Researcher: What surface does this antibody Fv cover on its target, a DUF6129 domain-containing protein from Gammaproteobacteria?

Target sequence: MIAQEELEQVASHVTTHGLSEQVITELKSKFPGKHFTWCMEDDIHTGKPVYQAEAFSIYVVNSKEHCSVLTNDLDSASGYVLAETVVD

Starting Fv: VH: EVQLVESGPGLVQPSQSLSITCTVSGFPVASYYIHWVRQSPGKGLEWLGVINEDGGTDYNAAFISRLSITKDNSKSQVFFKMNSLQPNDTAVYYCDRSTILYFLFAYWGQGTLVTVSA VL: DVLMTQSPLSLPVSLGDQASISCRSSQTVLFDEDVSFLEWYLQKPGQSPKLLIYKASTRYYGVPDRFSGSGSGTDFTLKISRVEAEDLGVYYCFQALHLPLTFGGGTKLEIK

This is the structural model for those sequences.
Amino acid sequence: MIAQEELEQVASHVTTHGLSEQVITELKSKFPGKHFTWCMEDDIHTGKPVYQAEAFSIYVVNSKEHCSVLTNDLDSASGYVLAETVVD
Amino acid sequence: EVQLVESGPGLVQPSQSLSITCTVSGFPVASYYIHWVRQSPGKGLEWLGVINEDGGTDYNAAFISRLSITKDNSKSQVFFKMNSLQPNDTAVYYCDRSTILYFLFAYWGQGTLVTVSA
Amino acid sequence: DVLMTQSPLSLPVSLGDQASISCRSSQTVLFDEDVSFLEWYLQKPGQSPKLLIYKASTRYYGVPDRFSGSGSGTDFTLKISRVEAEDLGVYYCFQALHLPLTFGGGTKLEIK
């Protein structure tokens, strides 16, 4: 379950600080119990983001154990994929 | 571009340990999963284990007693160690990149042949 | 462990033929009653395997649309509508739901 307000906080944090290992660590600490994955946009072959900015997009996943599936339903979502815009 | 390159010893004596280094480039290893898969004439493709972005591991139970996967994010390297090799461990060993999504192996290393002398 | 059984083991074809390869899992690979964690790979001689299909039927980026996957749960099929020379090699199905992750034994697509 991801609240819309939580999504907005995650989006704001990445907008302000960019994507990096440190930002991922900070997000994991701030929102315990949620998964955070940082990848390049071209690793997302199908699906729509729940938030889109110029430098990154946010996707959400439904995760059980080791498996994750993209979803657009925040009520079933348990984690984030933060996808960095591919420049090359 | 995304690349993974395995570097291993080639020939290993029975009962010795195998160490393989997967050196990656074109992506931060801290953001991805790295899996190890081997391919042999007798057993085909076998998944051996994985190290996640945080350094957590899952191992194939058939290998868990003798397998260790570790990494060094700053060197962009993942390390595979397997103890007590026998001739039937002769195989090509691959490292593979995925994220948590569907465990897609879209990027494979070229593989390194490890021969365990009979 | 989930056993992945492919048939046939060898599939001789002429170029331009349709080809069909079967994969059966010993346990369902359907996640949350929604998505089948079933993938198809092609390995050409001297190369690493290449991802073709994931989620049973979704083509990976750059894979020609003559490749199509179908099935759900335990029974899966890969079809090639018109075989080209670059399609020859060994096809593997793979399940990514249950640890340990497991591959099928392979189906060799070759010229008859």

Modeller: It covers strands around W38 and C67 to L70, loops bearing H45 and H66, and helical residues including K28 and D43. Target residues are unprefixed; H: and L: mark the heavy and light chains, each numbered sequentially. All structures and outcomes here are computed, with none tested experimentally.

Researcher: The first step is L:L97Y/L:L99F, where the leucines contact H66 and C67. Would these mutations make a poorer binder?

Modeller: No, a better one is predicted, and this becomes the working design. Both rings keep those contacts, and L:Y54 and L:Y61 gain contacts with H45. Aromatics may cover this patch more fully, though neither mutation is assessed alone.

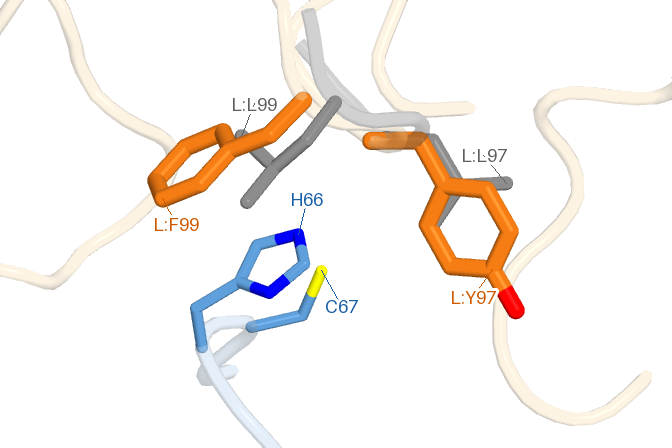
L:L97Y/L:L99F beside H66 and C67, with old side chains gray, new ones orange and target residues blue. In every panel, a dashed line is a polar contact in that particular model; a bond that most other predictions lack is treated as absent in the text.

Researcher: H:S31 rests on W38, and H:D54 forms a salt bridge with K28. How does H:S31G/H:D54Y affect complex formation?

Modeller: It is predicted to be favoured, so both carry forward. The glycine makes little contact, while H:Y54 lies against K28 and H35 and hydrogen-bonds to the F36 backbone. H:E53 gains hydrogen bonds to H35 and T37. Together these plausibly outweigh the lost salt bridge.

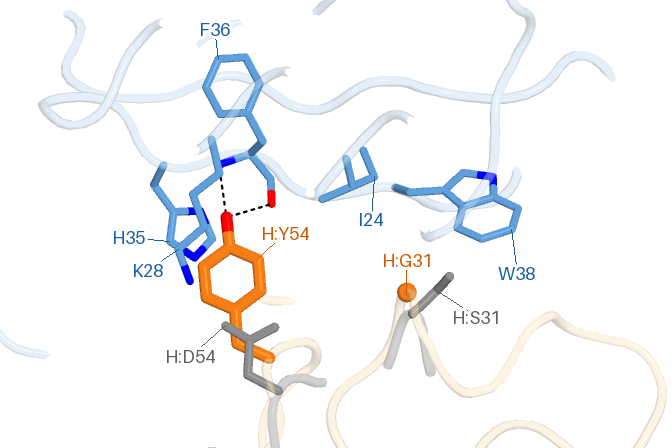
H:S31G/H:D54Y near K28, H35, F36 and W38.

Researcher: H:L101 contacts S68 and L70, L:V35 contacts V69, and L:F99 contacts H66. True or false: H:L101V/L:V35I/L:F99L changes binding very little.

Modeller: False; predicted binding deteriorates, and we discard them. The light-chain positions keep their partners, but H:V101 loses S68. Its shorter reach or the missing ring at L:99 could be responsible.

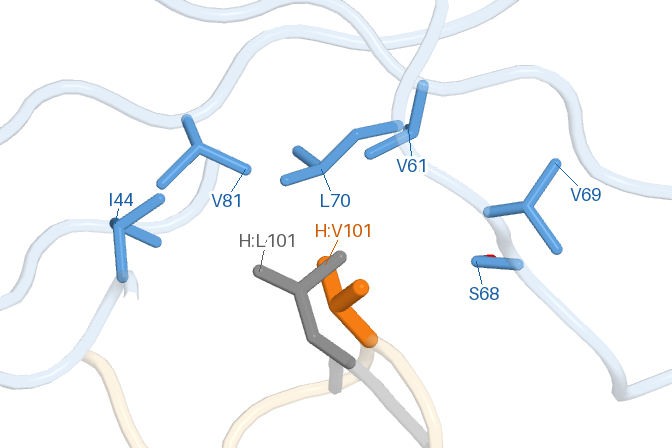
H:L101V near S68, V69 and L70.

Researcher: H:T99 sits against C39. How does H:T99L bind compared with the working design?

Modeller: More tightly, by prediction, and it is kept. Leucine reaches both C39 and D43, and nearby H:L101 picks up V69. A longer nonpolar side chain probably fills this space better.

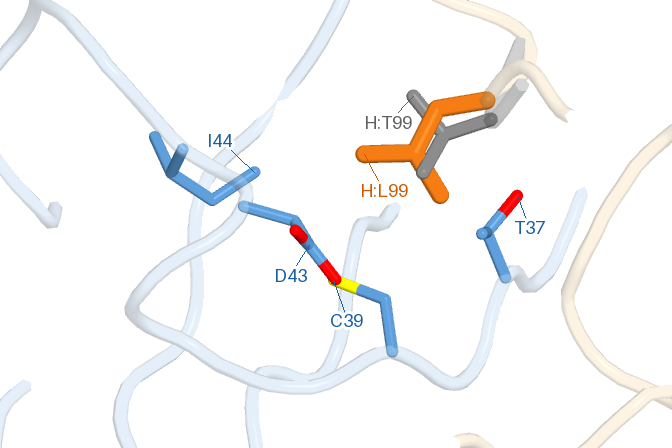
H:T99L near C39 and D43.

Researcher: H:I34, in CDR-H1, has no lasting target contact. Is H:I34V a stronger or weaker candidate?

Modeller: Neither; its predicted binding is about equivalent, so isoleucine stays. Valine makes no lasting contact either, which likely explains the indifference.

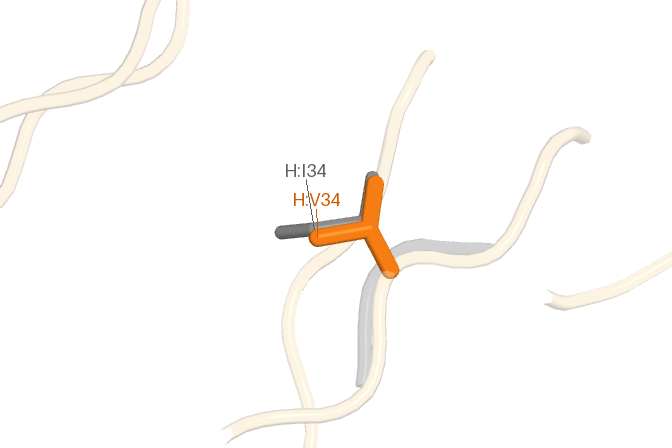
H:I34V, with no target residue close enough to draw.

Researcher: H:F103 lies on H66, and L:A96 grazes C67. Would H:F103P/L:A96S make a poorer binder?

Modeller: Yes, a far poorer one in the model. The serine only brushes H66 and C67, proline loses H66, and H:L101 and H:Y102 both leave V69. Proline restricts the backbone and may reshape CDR-H3.

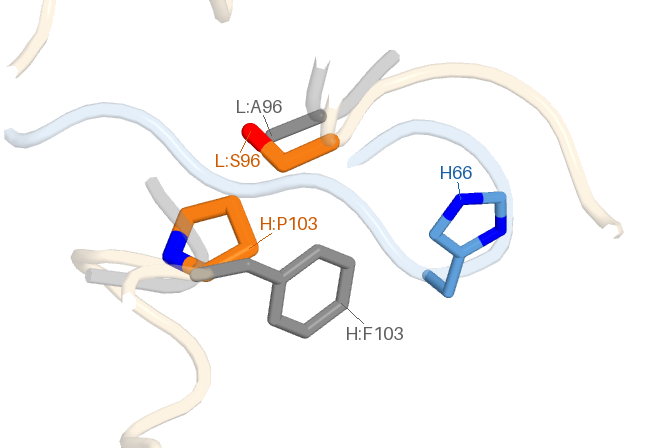
H:F103P/L:A96S near H66.

Researcher: H:Y32 contacts C39 and D43, hydrogen-bonding to D43 and the M40 backbone. What does H:Y32N do to complex formation?

Modeller: It is predicted to be strongly disfavoured. Asparagine loses all those contacts and merely skims W38. It is polar, but apparently too short to replace a ring carrying a hydroxyl at its tip.

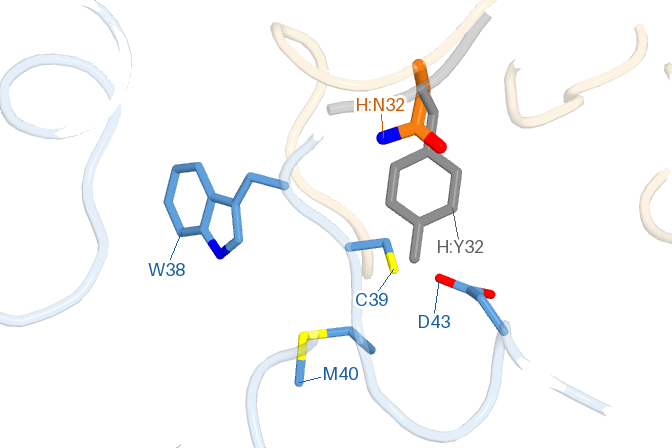
H:Y32N near W38, C39, M40 and D43.

Researcher: With that tyrosine back on C39, M40 and D43, and L:F99 on H66, true or false: H:Y32H/L:F99Y changes binding very little.

Modeller: False; computed binding deteriorates sharply. L:Y99 still contacts H66. Histidine keeps C39 and the D43 hydrogen bond but misses M40, suggesting that tyrosine's full reach matters, although the light-chain mutation may contribute.

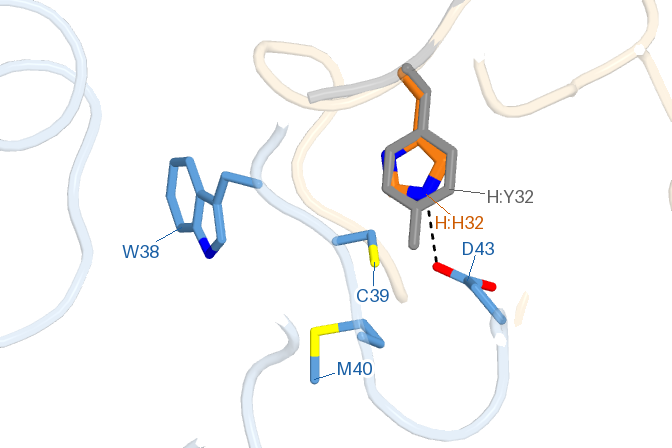
H:Y32H near C39, M40 and D43.

Researcher: H:E53 hydrogen-bonds to H35 and T37, H:I100 contacts H35 and S68, and H:F103 contacts H66. How does H:E53N/H:I100V/H:F103P bind?

Modeller: Far more weakly, by prediction. The antibody shifts on the target: asparagine bonds to the W38 backbone, valine meets T37 and C39, and proline touches H66. H:P28 and H:A30 lose W38, and H:Y32 loses C39. Proline is again a suspect, but three mutations arrive together.

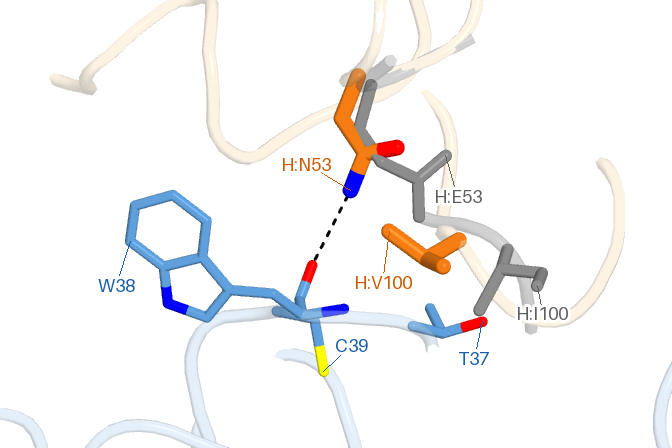
H:E53N/H:I100V near T37, W38 and C39, with the old binder laid onto the new pose.

Researcher: H:I100 rests on H35 and S68, and L:Y97 on C67. Is H:I100F/L:Y97H a stronger or weaker candidate?

Modeller: Much weaker, the model suggests. Histidine retains C67 and phenylalanine adds T37, V61 and V81, yet H:A30 loses W38 and H:E53 no longer lies against H35. The bulky ring may displace its neighbours, so extra contacts need not help.

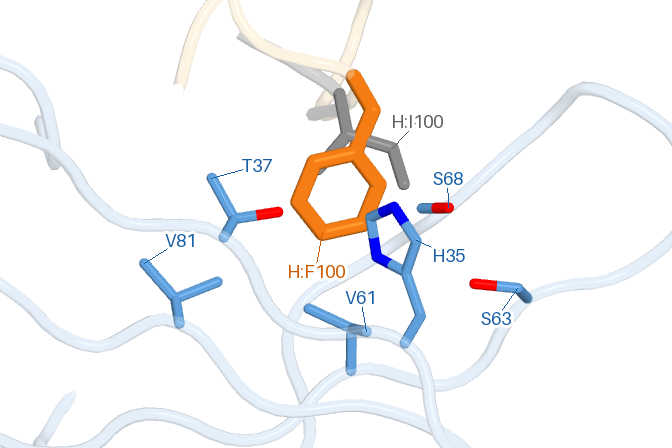
H:I100F near H35, T37, V61, S68 and V81.

Researcher: Suppose only L:Y97W were present, replacing the tyrosine on C67. Would that be a poorer binder?

Modeller: Yes, it is predicted to be poorer. Tryptophan still contacts C67 but gains no new partner. The contacts explain little here; the larger ring may simply fit less well.

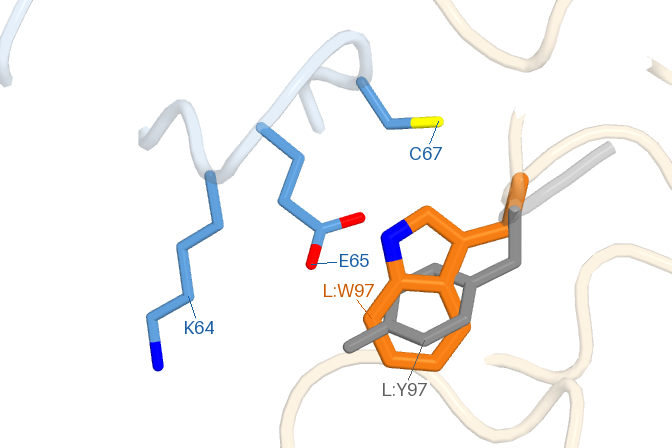
L:Y97W near K64, E65 and C67.

Researcher: L:F31 spans K64, C67 and V69. How does L:F31N affect complex formation?

Modeller: The prediction is strongly unfavourable. Asparagine hardly reaches V69, while L:F37 loses V69 and L:Y97 loses C67. The phenylalanine probably holds together a nonpolar cluster that a small amide cannot support.

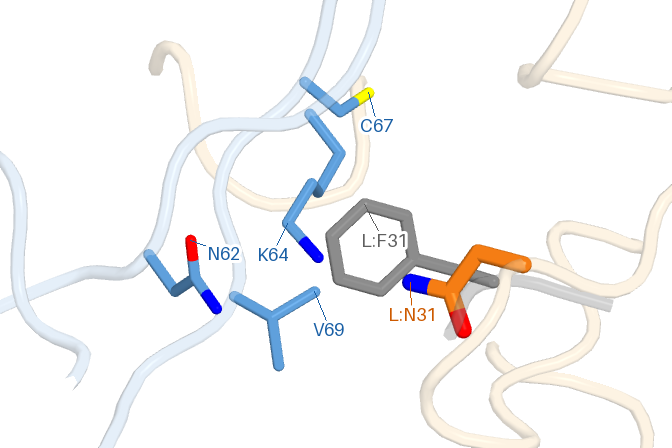
L:F31N near K64, C67 and V69.

Researcher: H:P28 contacts W38 and M40, H:F103 contacts H66, and L:F37 contacts C67 and V69. True or false: H:P28S/H:F103M/L:F37M changes binding very little.

Modeller: False; modelled binding deteriorates. Serine loses M40, H:M103 scarcely touches H66, and L:M37 keeps both partners. Flexible side chains may pack less well than these rings, but their effects cannot be separated.

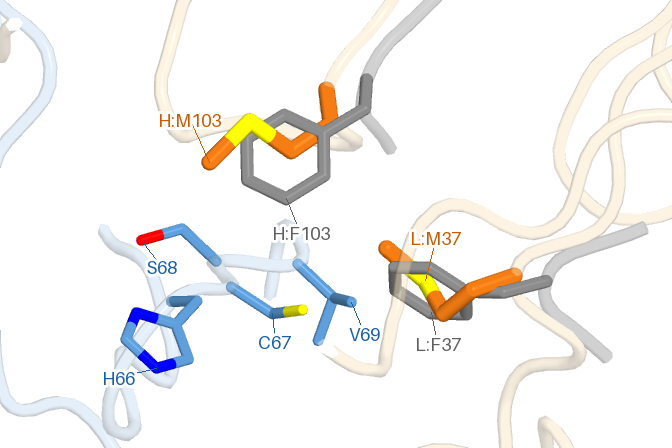
H:F103M/L:F37M near H66, C67 and V69.

Researcher: H:A30 touches E21 and W38, and H:Y32 engages C39, M40 and D43. How does H:A30W/H:Y32H bind?

Modeller: It is expected to bind far more weakly. Tryptophan adds S20, but histidine retains only the D43 hydrogen bond, and H:P28 loses W38 and M40. Losing the tyrosine again looks costly, and tryptophan may also crowd CDR-H1.

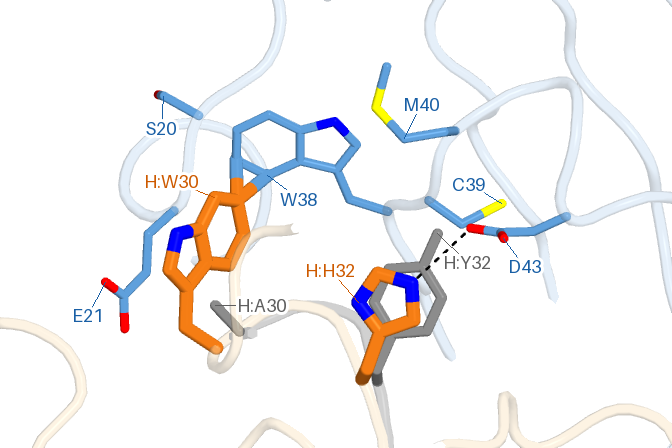
H:A30W/H:Y32H near S20, E21, W38 and D43.

Researcher: H:Y102 lies on V69 and hydrogen-bonds to the L70 backbone, while L:Y97 lies on C67. Is H:Y102K/L:Y97D stronger or weaker?

Modeller: Much weaker, by prediction. Lysine turns to H45, and aspartate bonds to H66 through its backbone but leaves C67. H:L101 and L:F37 also lose V69. Charges probably suit this nonpolar patch poorly.

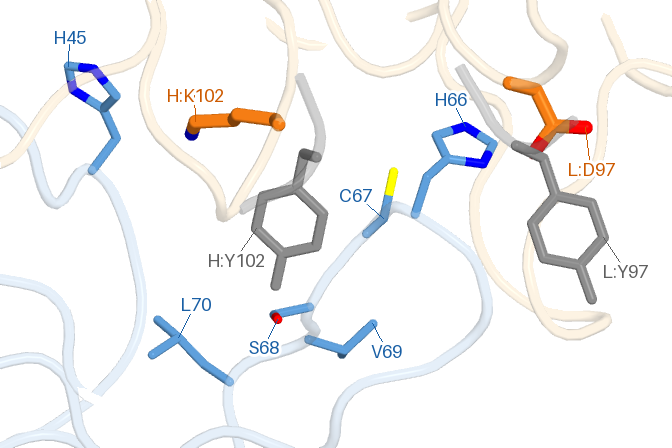
H:Y102K/L:Y97D near H45, H66, C67 and V69.

Researcher: H:E53 bonds to H35 and T37, H:I100 contacts H35 and S68, and L:S36 has no lasting target contact. Would H:E53N/H:I100V/L:S36Y make a poorer binder?

Modeller: No, a better one is predicted, and all three are kept. Asparagine hydrogen-bonds to H35 and the F36 backbone, and valine rests on T37. L:Y36 makes no lasting contact, L:F31 gains N62, and H:L99 loses D43. The same heavy-chain pair fares badly alongside H:F103P, which further implicates proline, but no single mutation can take credit here.

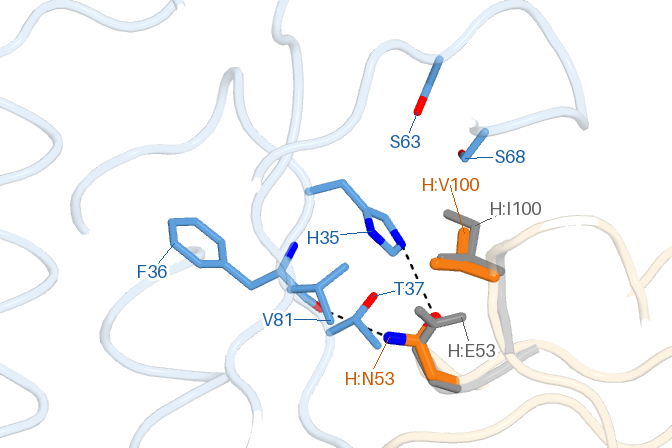
H:E53N/H:I100V near H35, F36 and T37.

Researcher: Which design is best overall?

Modeller: This one, carrying H:S31G/H:E53N/H:D54Y/H:T99L/H:I100V and L:S36Y/L:L97Y/L:L99F. It is predicted to bind far better than the start, with a confidently modelled interface.

Final Fv: VH: EVQLVESGPGLVQPSQSLSITCTVSGFPVAGYYIHWVRQSPGKGLEWLGVINNYGGTDYNAAFISRLSITKDNSKSQVFFKMNSLQPNDTAVYYCDRSLVLYFLFAYWGQGTLVTVSA VL: DVLMTQSPLSLPVSLGDQASISCRSSQTVLFDEDVYFLEWYLQKPGQSPKLLIYKASTRYYGVPDRFSGSGSGTDFTLKISRVEAEDLGVYYCFQAYHFPLTFGGGTKLEIK

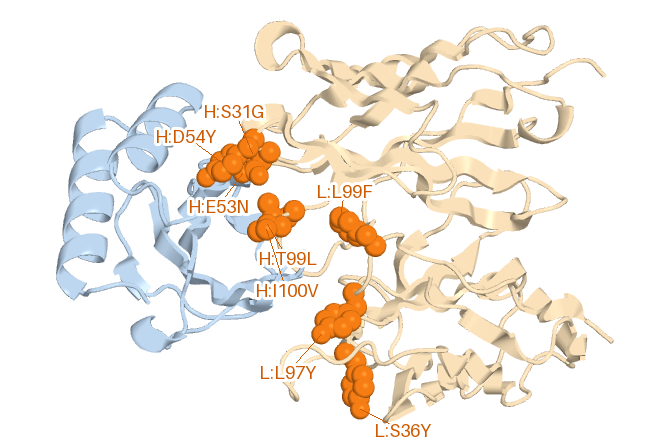
The final complex, with the target pale blue, the binder pale orange and side chains differing from the start as orange spheres.

Researcher: What does this target want from a binder?

Modeller: The predictions favour tyrosine at H:32 to reach C39, M40 and D43, phenylalanine at L:31 over C67 and V69, and leucine at H:99 against C39. At L:97, tyrosine is preferred to tryptophan. Single mutations support each of these.

Less directly, they favour aromatics at H:102, H:103, L:37 and L:99 around H66, C67 and V69, with leucine at H:101. The strand around F36 suits hydrogen bonds from H:N53 and H:Y54, with compact H:V100 beside T37. Salt bridges from H:R97 to D43 and L:D32 to K64 persist, though neither position is varied.

They argue against shortening H:Y32 or L:F31 and, on evidence from combined mutations, against proline at H:103, bulky rings at H:30 or H:100, and charges facing C67 and V69.